The starting design is a 64-residue, three-helix minibinder that lies against a YlbF family regulator from Chloroflexota, mainly through its first and third helices.

Target sequence: METILSPTMQEATNVFISNLLASEAFIRYHQSQTLLDHDSKAQALLNQLSQAQTDLRKKQAESSLSKDEIDSLRALQTQARENDVIQGYADAQQDVIKFLREINEEINQLLGIDFASFTKHSGCC

Starting binder sequence: PSKEELPWFALLFRLIQYVPEAPPGMSAKAAMEEAEEEYREEYPDDPFTELIIRNAVFYAEQIF

The predicted pose of the binder on its target:
Amino acid sequence: METILSPTMQEATNVFISNLLASEAFIRYHQSQTLLDHDSKAQALLNQLSQAQTDLRKKQAESSLSKDEIDSLRALQTQARENDVIQGYADAQQDVIKFLREINEEINQLLGIDFASFTKHSGCC
Amino acid sequence: PSKEELPWFALLFRLIQYVPEAPPGMSAKAAMEEAEEEYREEYPDDPFTELIIRNAVFYAEQIF
């Protein structure tokens, strides 16, 4: 693979990844994902919930959503909320998202720029 | 870091953030592929787009 990184930047990136993987937020996220991956009941419930949410969005756009369909979705949401494996994953997911946002802010402060703007190729030059 | 290195690192971090934000049940691989396609659509004329993607995915795969 052709790289655009200097050796110094490659080493810094490897250290960053190692520290990220060693963080409590990512360890908990990976543990929770492993538990979810081995829990067929939790996976089935998430699949049912995902399908119901997709169907709801489609029917809302058509103004055809019934009270019974809304109630069925809420029942699935309640079952997911009561599933410890699903909730553990959701909690770990939120912690990782928060952790990454904090890292993004630190990077922006250290660089003194909004580094997200560097993902775009400049069309004027 | 140089100006050439910042676009790939921005994409790397975008991938890292995107995977946890994906719907439950979506694999990390599938989530990254969606983010890759979004990036391609944003920069279809950039000759470095595929190189940037491959470098960013290489490191993101080590995390997930």
């Amino acid at each position: 693979m052709e790289t655009i990184l200097s050796p110094t930047m490659q080493e810094a990136t490897n250290v960053f990844i190692s520290n990220l993987l060693a963080s409590e937020a990512f360890i908990r996220y990976h543990q929770s994902q492993t538990l979810l991956d081995h829990d067929s009941k939790a996976q089935a419930l998430l699949n049912q919930l995902s399908q119901a949410q997709t169907d709801l969005r489609k029917k809302q756009a058509e103004s055809s959503l019934s009270k019974d369909e809304i109630d069925s979705l809420r029942a699935l949401q309640t079952q997911a909320r009561e599933n410890d494996v699903i909730q553990g994953y959701a909690d770990a997911q939120q912690d990782v998202i928060k952790f990454l946002r904090e890292i993004n802010e630190e990077i922006n402060q250290l660089l003194g720029i909004d580094f997200a703007s560097f993902t775009k190729h400049s069309g004027c030059c | 870091p140089s100006k050439e290195e910042l676009p790939w690192f921005a994409l790397l971090f975008r991938l890292i953030q995107y995977v946890p934000e994906a719907p439950p049940g979506m694999s990390a691989k599938a989530a990254m592929e969606e983010a890759e396609e979004e990036y391609r659509e944003e920069y279809p004329d950039d000759p470095f787009t595929e190189l940037i993607i491959r470098n960013a995915v290489f490191y993101a795969e080590q995390i997930f």

On binder helix 1, Trp8, Phe9, Phe13, Ile16 and Pro20 follow a largely hydrophobic target surface that includes Leu5, Met9, Phe16, Val96 and Leu100. Helix 3 runs from the target's N-terminus toward its Phe26 and His30. All structures and effects on binding described here are computed predictions, not laboratory measurements.

Each design mutates the parent sequence, meaning the best binder so far.

## Design 1

Does mutating phenylalanine 9 to tryptophan gain or lose affinity relative to the parent sequence?

Result: Neither; predicted affinity is conserved. In helix 1, Phe9 touches target Met9 and Ile107. Tryptophan keeps Met9, trades Ile107 for Phe16 and hydrogen-bonds to target Thr13. The exchanges appear to balance, and Phe9 stays.

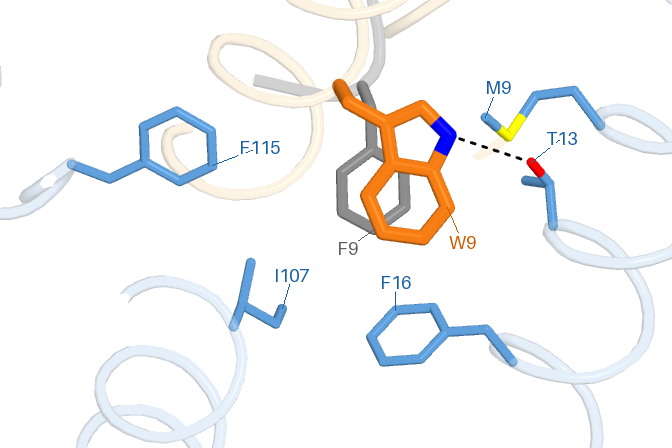
Phenylalanine 9 to tryptophan, with the old side chain gray, the new one orange, and target Met9, Thr13, Phe16 and Ile107 blue. Dashes in these pictures mark polar contacts in a single prediction; the text counts only contacts that most of the models share.

## Design 2

True or false: mutating proline 20 to aspartate changes binding very little?

Result: False; predicted binding deteriorates. Pro20, late in helix 1, rests against target Val96 and makes a backbone hydrogen bond to target Gln93. The variant cannot be placed reliably, perhaps because a charge is costly to bury beside nonpolar side chains.

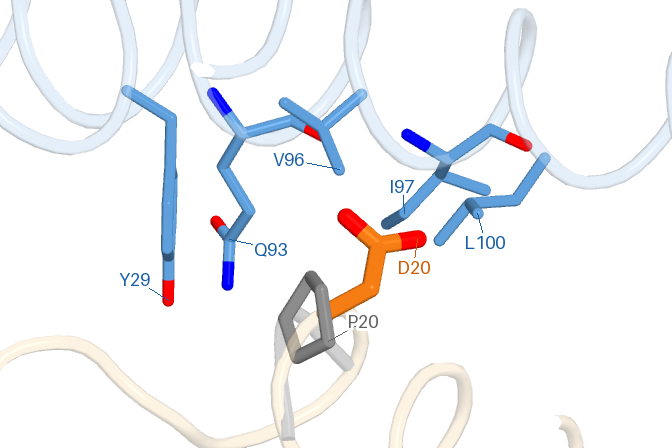
Proline 20 to aspartate, overlaid on the parent's pose, with target Gln93, Val96 and Leu100.

## Design 3

Does mutating tyrosine 39 to glutamate improve affinity?

Result: No, predicted affinity drops. Tyr39, in helix 2, has no consistent contact with the target, and the variant's pose is uncertain, so contacts do not explain the loss. The ring may support the binder's own fold.

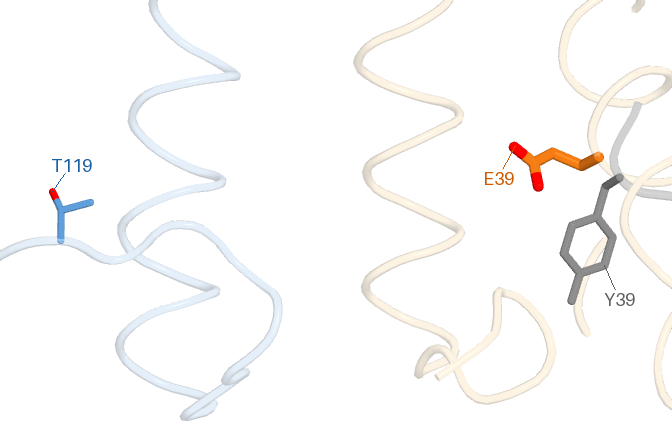
Tyrosine 39 to glutamate, shown with target Thr119.

## Design 4

Should mutating proline 20 to tryptophan give weaker binding than the parent sequence?

Result: Yes, it is predicted to bind worse. Proline fits against target Val96, whereas tryptophan yields no dependable arrangement. Its double ring is hydrophobic but probably too bulky for this site.

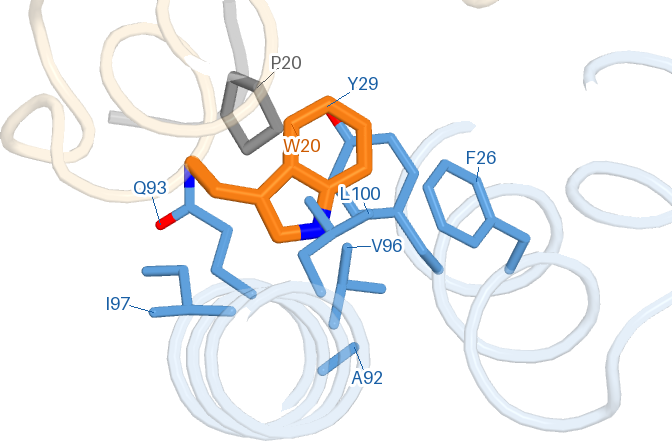
Proline 20 to tryptophan, among target Phe26, Tyr29, Gln93 and Val96.

## Design 5

Is affinity gained or lost on mutating alanine 10 to glycine?

Result: Neither; modelled affinity holds. Ala10, in helix 1, meets target Phe115, while glycine only grazes target Thr119. Binder Phe9 now reaches Phe115, possibly making up for the missing methyl group. The parent sequence is unchanged.

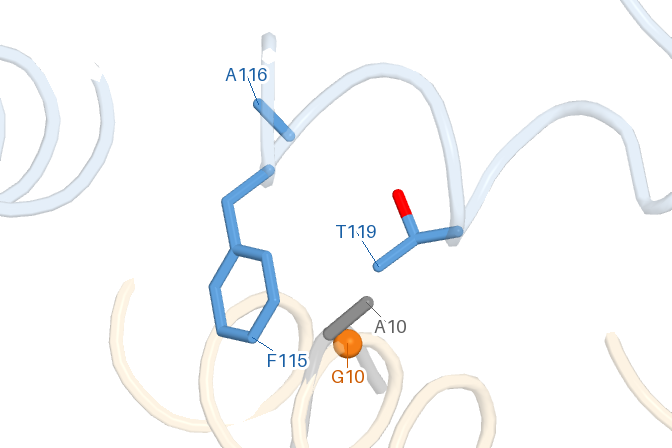
Alanine 10 to glycine, with target Phe115 and Thr119.

## Design 6

True or false: mutating isoleucine 16 to leucine makes little difference to binding?

Result: False; computed binding weakens. Ile16 extends from helix 1 to target Leu20 and Leu100, and with leucine the binder's placement becomes doubtful. The two side chains match in size and are both hydrophobic, which suggests that the position of the branch matters.

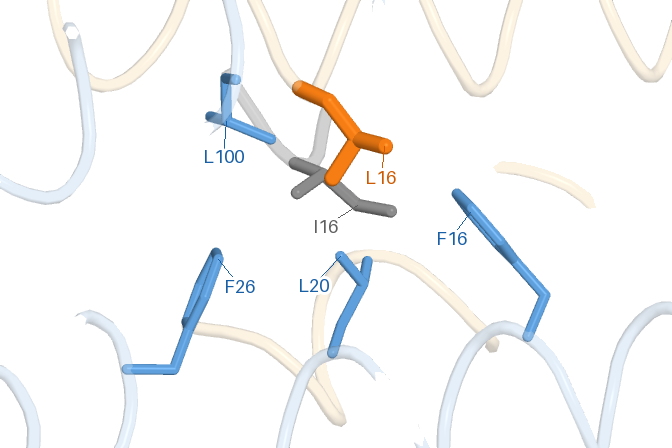
Isoleucine 16 to leucine, with target Phe16, Leu20, Phe26 and Leu100.

## Design 7

Does the binder's affinity improve on mutating glutamine 62 to arginine?

Result: No, predicted affinity is steady. Gln62, in helix 3, skims target Asn14, Ile17 and Leu21. Arginine hydrogen-bonds to Asn14, and binder Phe9 picks up target Phe115. A peripheral hydrogen bond competes with water and may add little. The mutation is not kept.

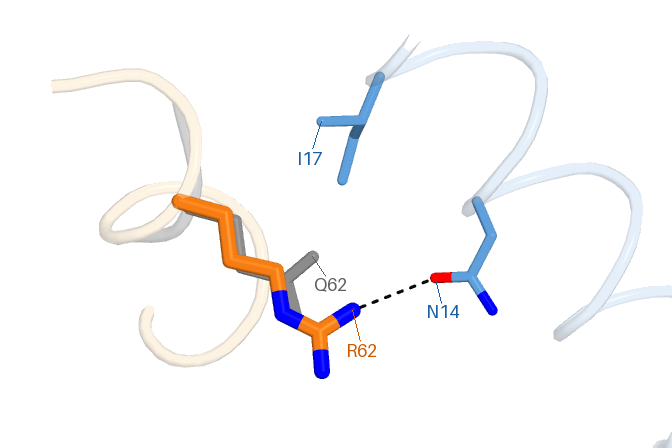
Glutamine 62 to arginine, beside target Asn14 and Ile17.

## Design 8

Should a design combining glutamate 4 to proline with glutamine 17 to methionine bind worse than the parent sequence?

Result: No, it is expected to bind better. At the start of helix 1, Pro4 settles against target Ile4, which glutamate hardly reached. Met17 keeps glutamine's contact with target Leu100 and adds Arg101. Binder Glu21 also forms a salt bridge to that arginine, and binder Phe9 gains target Phe115.

Proline often suits a helix's first turn, and methionine suits a nonpolar neighbour, but neither mutation can be credited separately. Both enter the new parent sequence.

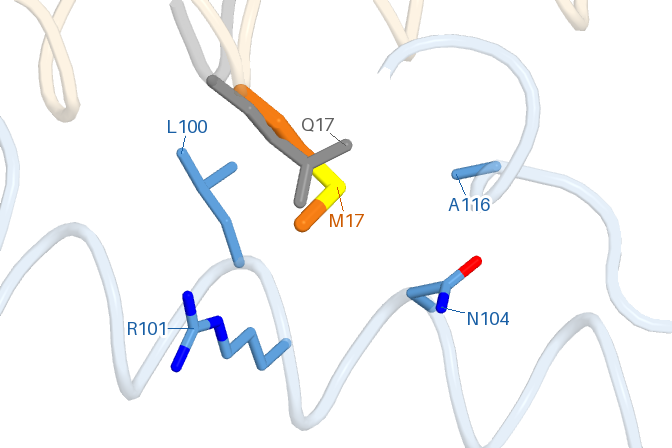
Glutamine 17 to methionine, with target Leu100, Arg101 and Asn104.

## Design 9

Do phenylalanine 9 to tyrosine and phenylalanine 13 to tyrosine together gain or lose affinity?

Result: Neither; computed affinity is maintained. Tyr9 keeps target Phe115 but swaps Phe16 for Thr13. Tyr13, midway along helix 1, retains target Phe16, Leu100, Ile103 and Asn104, adds Phe115, and hydrogen-bonds to the backbone of Leu100 and Asn104.

Meanwhile binder Met17 loses target Arg101, and binder Leu51 loses target Glu2. These losses, or the cost of burying hydroxyl groups, may cancel the gains. Neither mutation is carried forward.

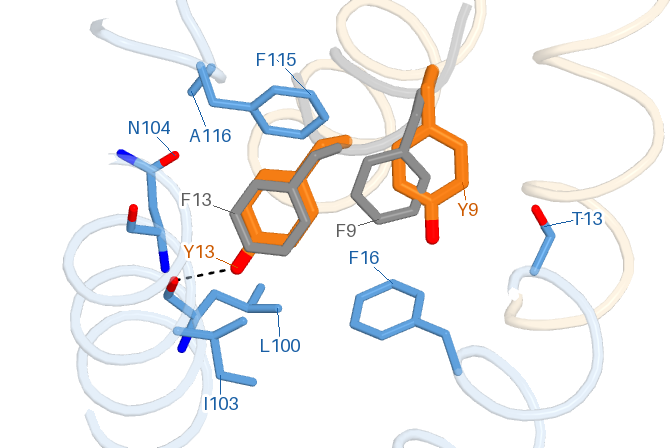
Phenylalanines 9 and 13 to tyrosine, with target Thr13, Phe16, Leu100, Asn104 and Phe115.

## Design 10

True or false: pairing proline 20 to valine with arginine 54 to glutamate leaves binding much the same?

Result: False; predicted binding deteriorates sharply. In the parent, Pro20 engages target Gln93 and Val96, while Arg54 in helix 3 just brushes target Met1. The variant has no trustworthy pose, and this design alone cannot separate the effect of valine from that of the charge reversal.

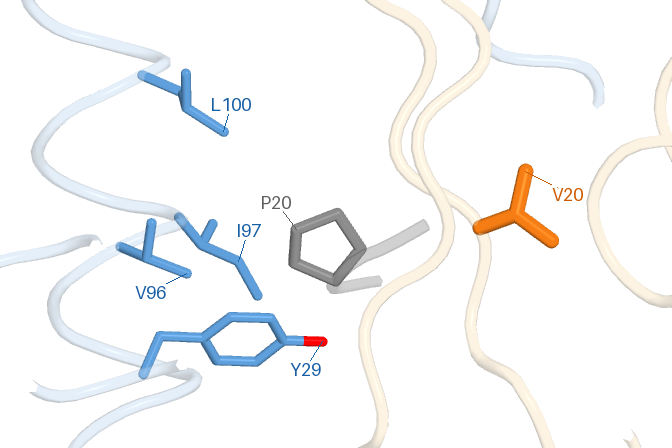
Proline 20 to valine, overlaid on the parent's pose, with target Tyr29, Val96 and Leu100.

## Design 11

Does mutating isoleucine 16 to alanine raise affinity?

Result: No, modelled affinity drops steeply. Alanine is probably too short to fill isoleucine's place against target Leu20 and Leu100, and no reliable pose emerges. Together with the leucine variant, this suggests that both volume and shape count here.

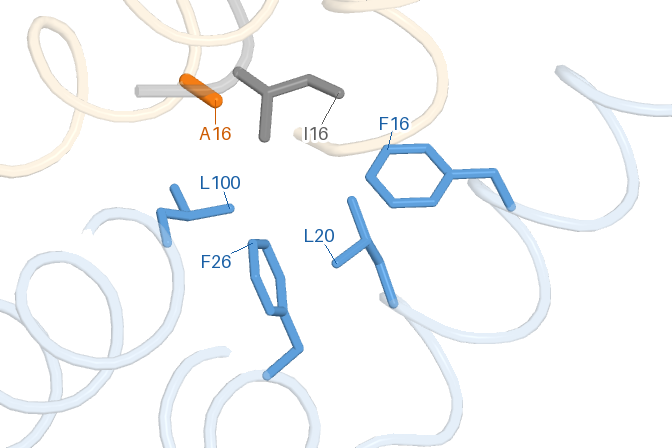
Isoleucine 16 to alanine, with target Phe16, Leu20 and Leu100.

## Design 12

Should mutating only proline 20 to valine make binding worse than in the parent sequence?

Result: No, it is predicted to bind far better. Val20 preserves the backbone hydrogen bond to target Gln93 and the contact with Val96, and adds target Phe26, Tyr29 and Leu100. The gain comes even though binder Ile16 loses target Leu20 and binder Met17 loses target Arg101.

A compact, branched hydrophobic group seems to fill a site that suits neither aspartate nor tryptophan. Design 10 differs from this one only by arginine 54 to glutamate, so that mutation accounts for its predicted loss, at least alongside valine. The Val20 design becomes the parent sequence.

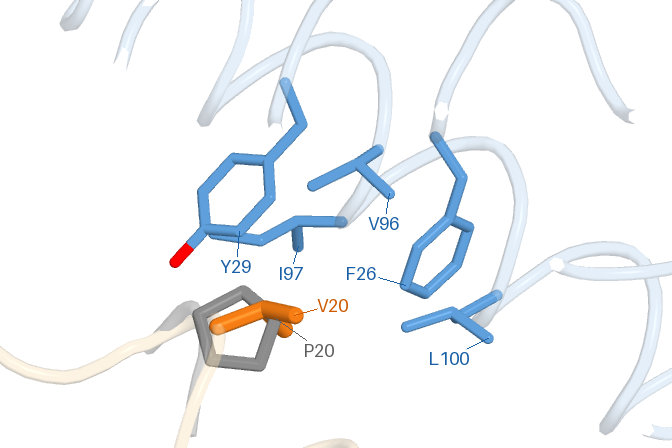
Proline 20 to valine, among target Phe26, Tyr29, Val96 and Leu100.

## Design 13

Does mutating phenylalanine 13 to methionine gain or lose affinity?

Result: Neither; predicted affinity is conserved. The ring contacts target Phe16, Leu100, Ile103, Asn104 and Phe115, whereas methionine keeps only Phe16. The contacts do not explain why this costs so little. Phe13 remains.

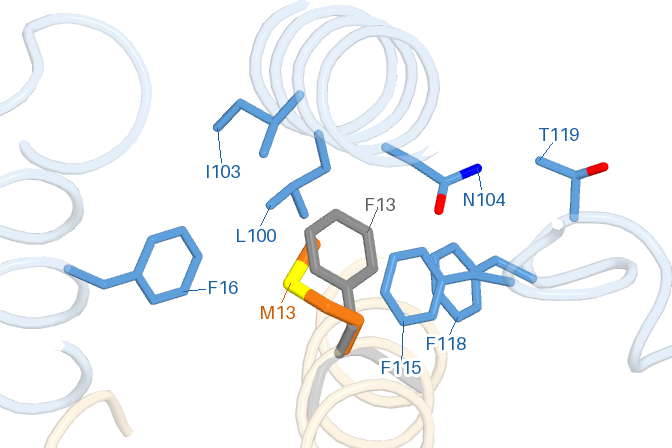
Phenylalanine 13 to methionine, with target Phe16, Leu100, Ile103 and Phe115.

## Design 14

True or false: mutating tryptophan 8 to phenylalanine changes binding very little?

Result: False; modelled binding improves. The smaller ring on helix 1 gives up target Ile4 but stays against Leu5, Met9 and Thr13, and binder Ile16 gains target Phe16. Less bulk may let the helix seat more comfortably. This design is the new parent sequence.

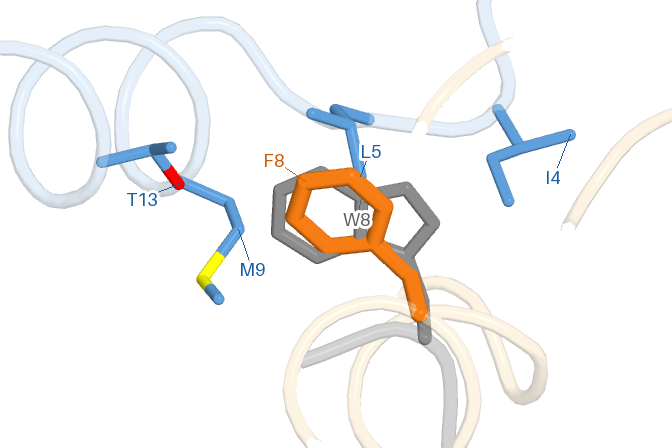
Tryptophan 8 to phenylalanine, with target Ile4, Leu5, Met9 and Thr13.

## Design 15

With binder Phe8 in place, does mutating phenylalanine 13 to methionine improve affinity?

Result: No, computed affinity is steady. Methionine again holds target Phe16, letting go of Leu100, Ile103, Asn104 and Ile107. Binder Phe9 takes up Ile107 and binder Pro24 reaches target Leu36, while binder Ile16 loses target Phe16. The position seems to tolerate a flexible hydrophobic residue, but the parent stands.

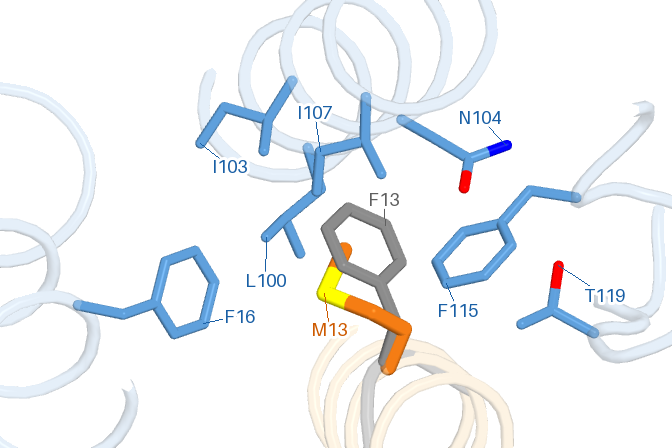
Phenylalanine 13 to methionine, with target Phe16, Leu100, Asn104 and Ile107.

## Design 16

Should mutating alanine 10 to glycine weaken binding in this parent sequence?

Result: No, expected binding is about the same. Alanine's contact with target Phe115 gives way to glancing ones with Phe115 and Phe118. As in design 5, the methyl group appears dispensable, though Ala10 is retained.

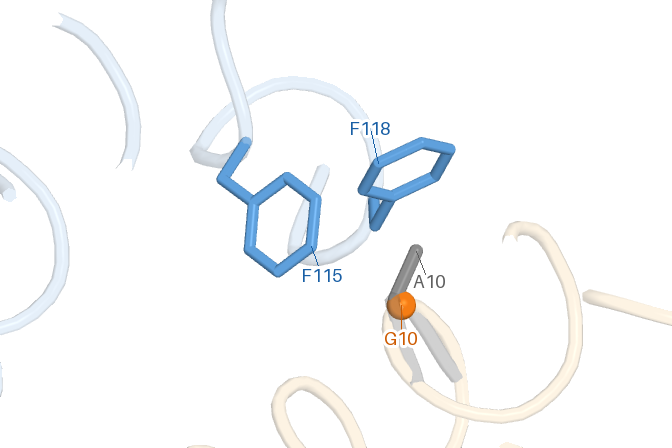
Alanine 10 to glycine, beside target Phe115 and Phe118.

## Design 17

Is affinity gained or lost on mutating isoleucine 52 to leucine?

Result: Neither; predicted affinity holds. Either side chain reaches from helix 3 to target Ile4, so branching seems less important here than at binder position 16. Elsewhere, binder Ala10 touches target Phe118, binder Arg14 hydrogen-bonds to that residue's backbone, and binder Tyr18 meets target Lys120, without evident benefit. Ile52 stays.

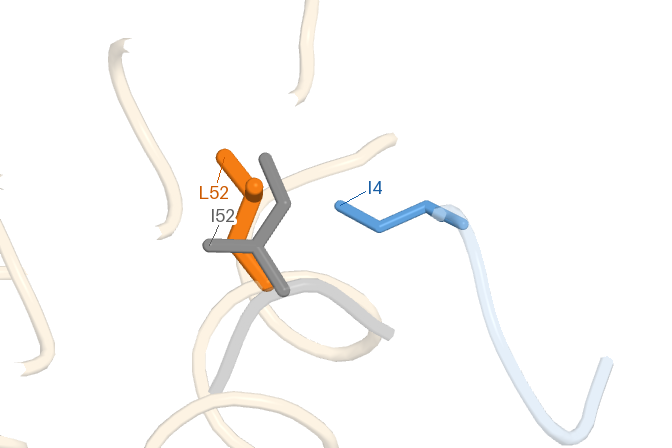
Isoleucine 52 to leucine, beside target Ile4.

## Design 18

True or false: mutating leucine 12 to phenylalanine has little effect on binding?

Result: True, according to the prediction. Leu12, in helix 1, scarcely reaches target Thr13, whereas the ring lies against target Thr13, Phe16 and Ile17. Binder Ala10 and Arg14 gain contacts with target Phe118, and binder Ile63 with target Leu20. However, binder Ile16 loses target Phe16, so the ring may partly replace existing packing. The mutation is not adopted.

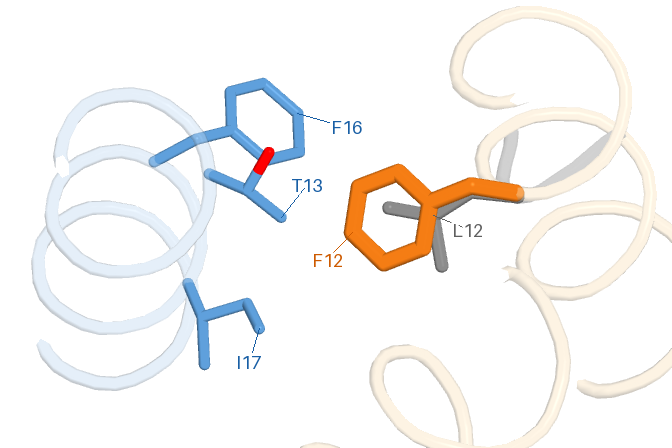
Leucine 12 to phenylalanine, with target Thr13, Phe16 and Ile17.

## The resulting binder

Design 14 is the best overall, with a confidently modelled interface and far better predicted binding than the start. It carries glutamate 4 to proline, tryptophan 8 to phenylalanine, glutamine 17 to methionine and proline 20 to valine.

Final binder sequence: PSKPELPFFALLFRLIMYVVEAPPGMSAKAAMEEAEEEYREEYPDDPFTELIIRNAVFYAEQIF

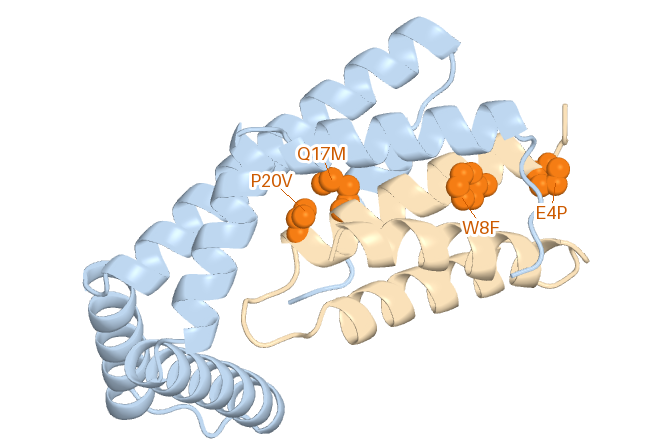
The whole final complex, with the target pale blue, the binder pale orange and the side chains that differ from the start as orange spheres.

## What this target wants

The predictions favor a closely fitted hydrophobic face on binder helix 1. That means valine at 20 against target Tyr29, Val96 and Leu100, isoleucine at 16 against target Phe16, Leu20 and Leu100, and phenylalanine at 8 against target Leu5, Met9 and Thr13. Binder Pro4 and Met17 are favored as a pair.

Binder positions 9 and 13 also carry the interface but are more forgiving: 9 accepts other aromatic rings, and 13 accepts methionine or, alongside Tyr9, tyrosine. Polar contacts from binder Glu5 and Glu21 and packing by Tyr59, Ile63 and Phe64 surround this face, though alternatives there are untested.

The predictions disfavor aspartate or tryptophan at binder position 20, leucine or alanine at 16, and glutamate at 39 or 54, even though those two positions have little contact with the target. Extra contacts from 12 or 62 bring no clear predicted gain, so side-chain fit appears to matter more than simply touching more of the target.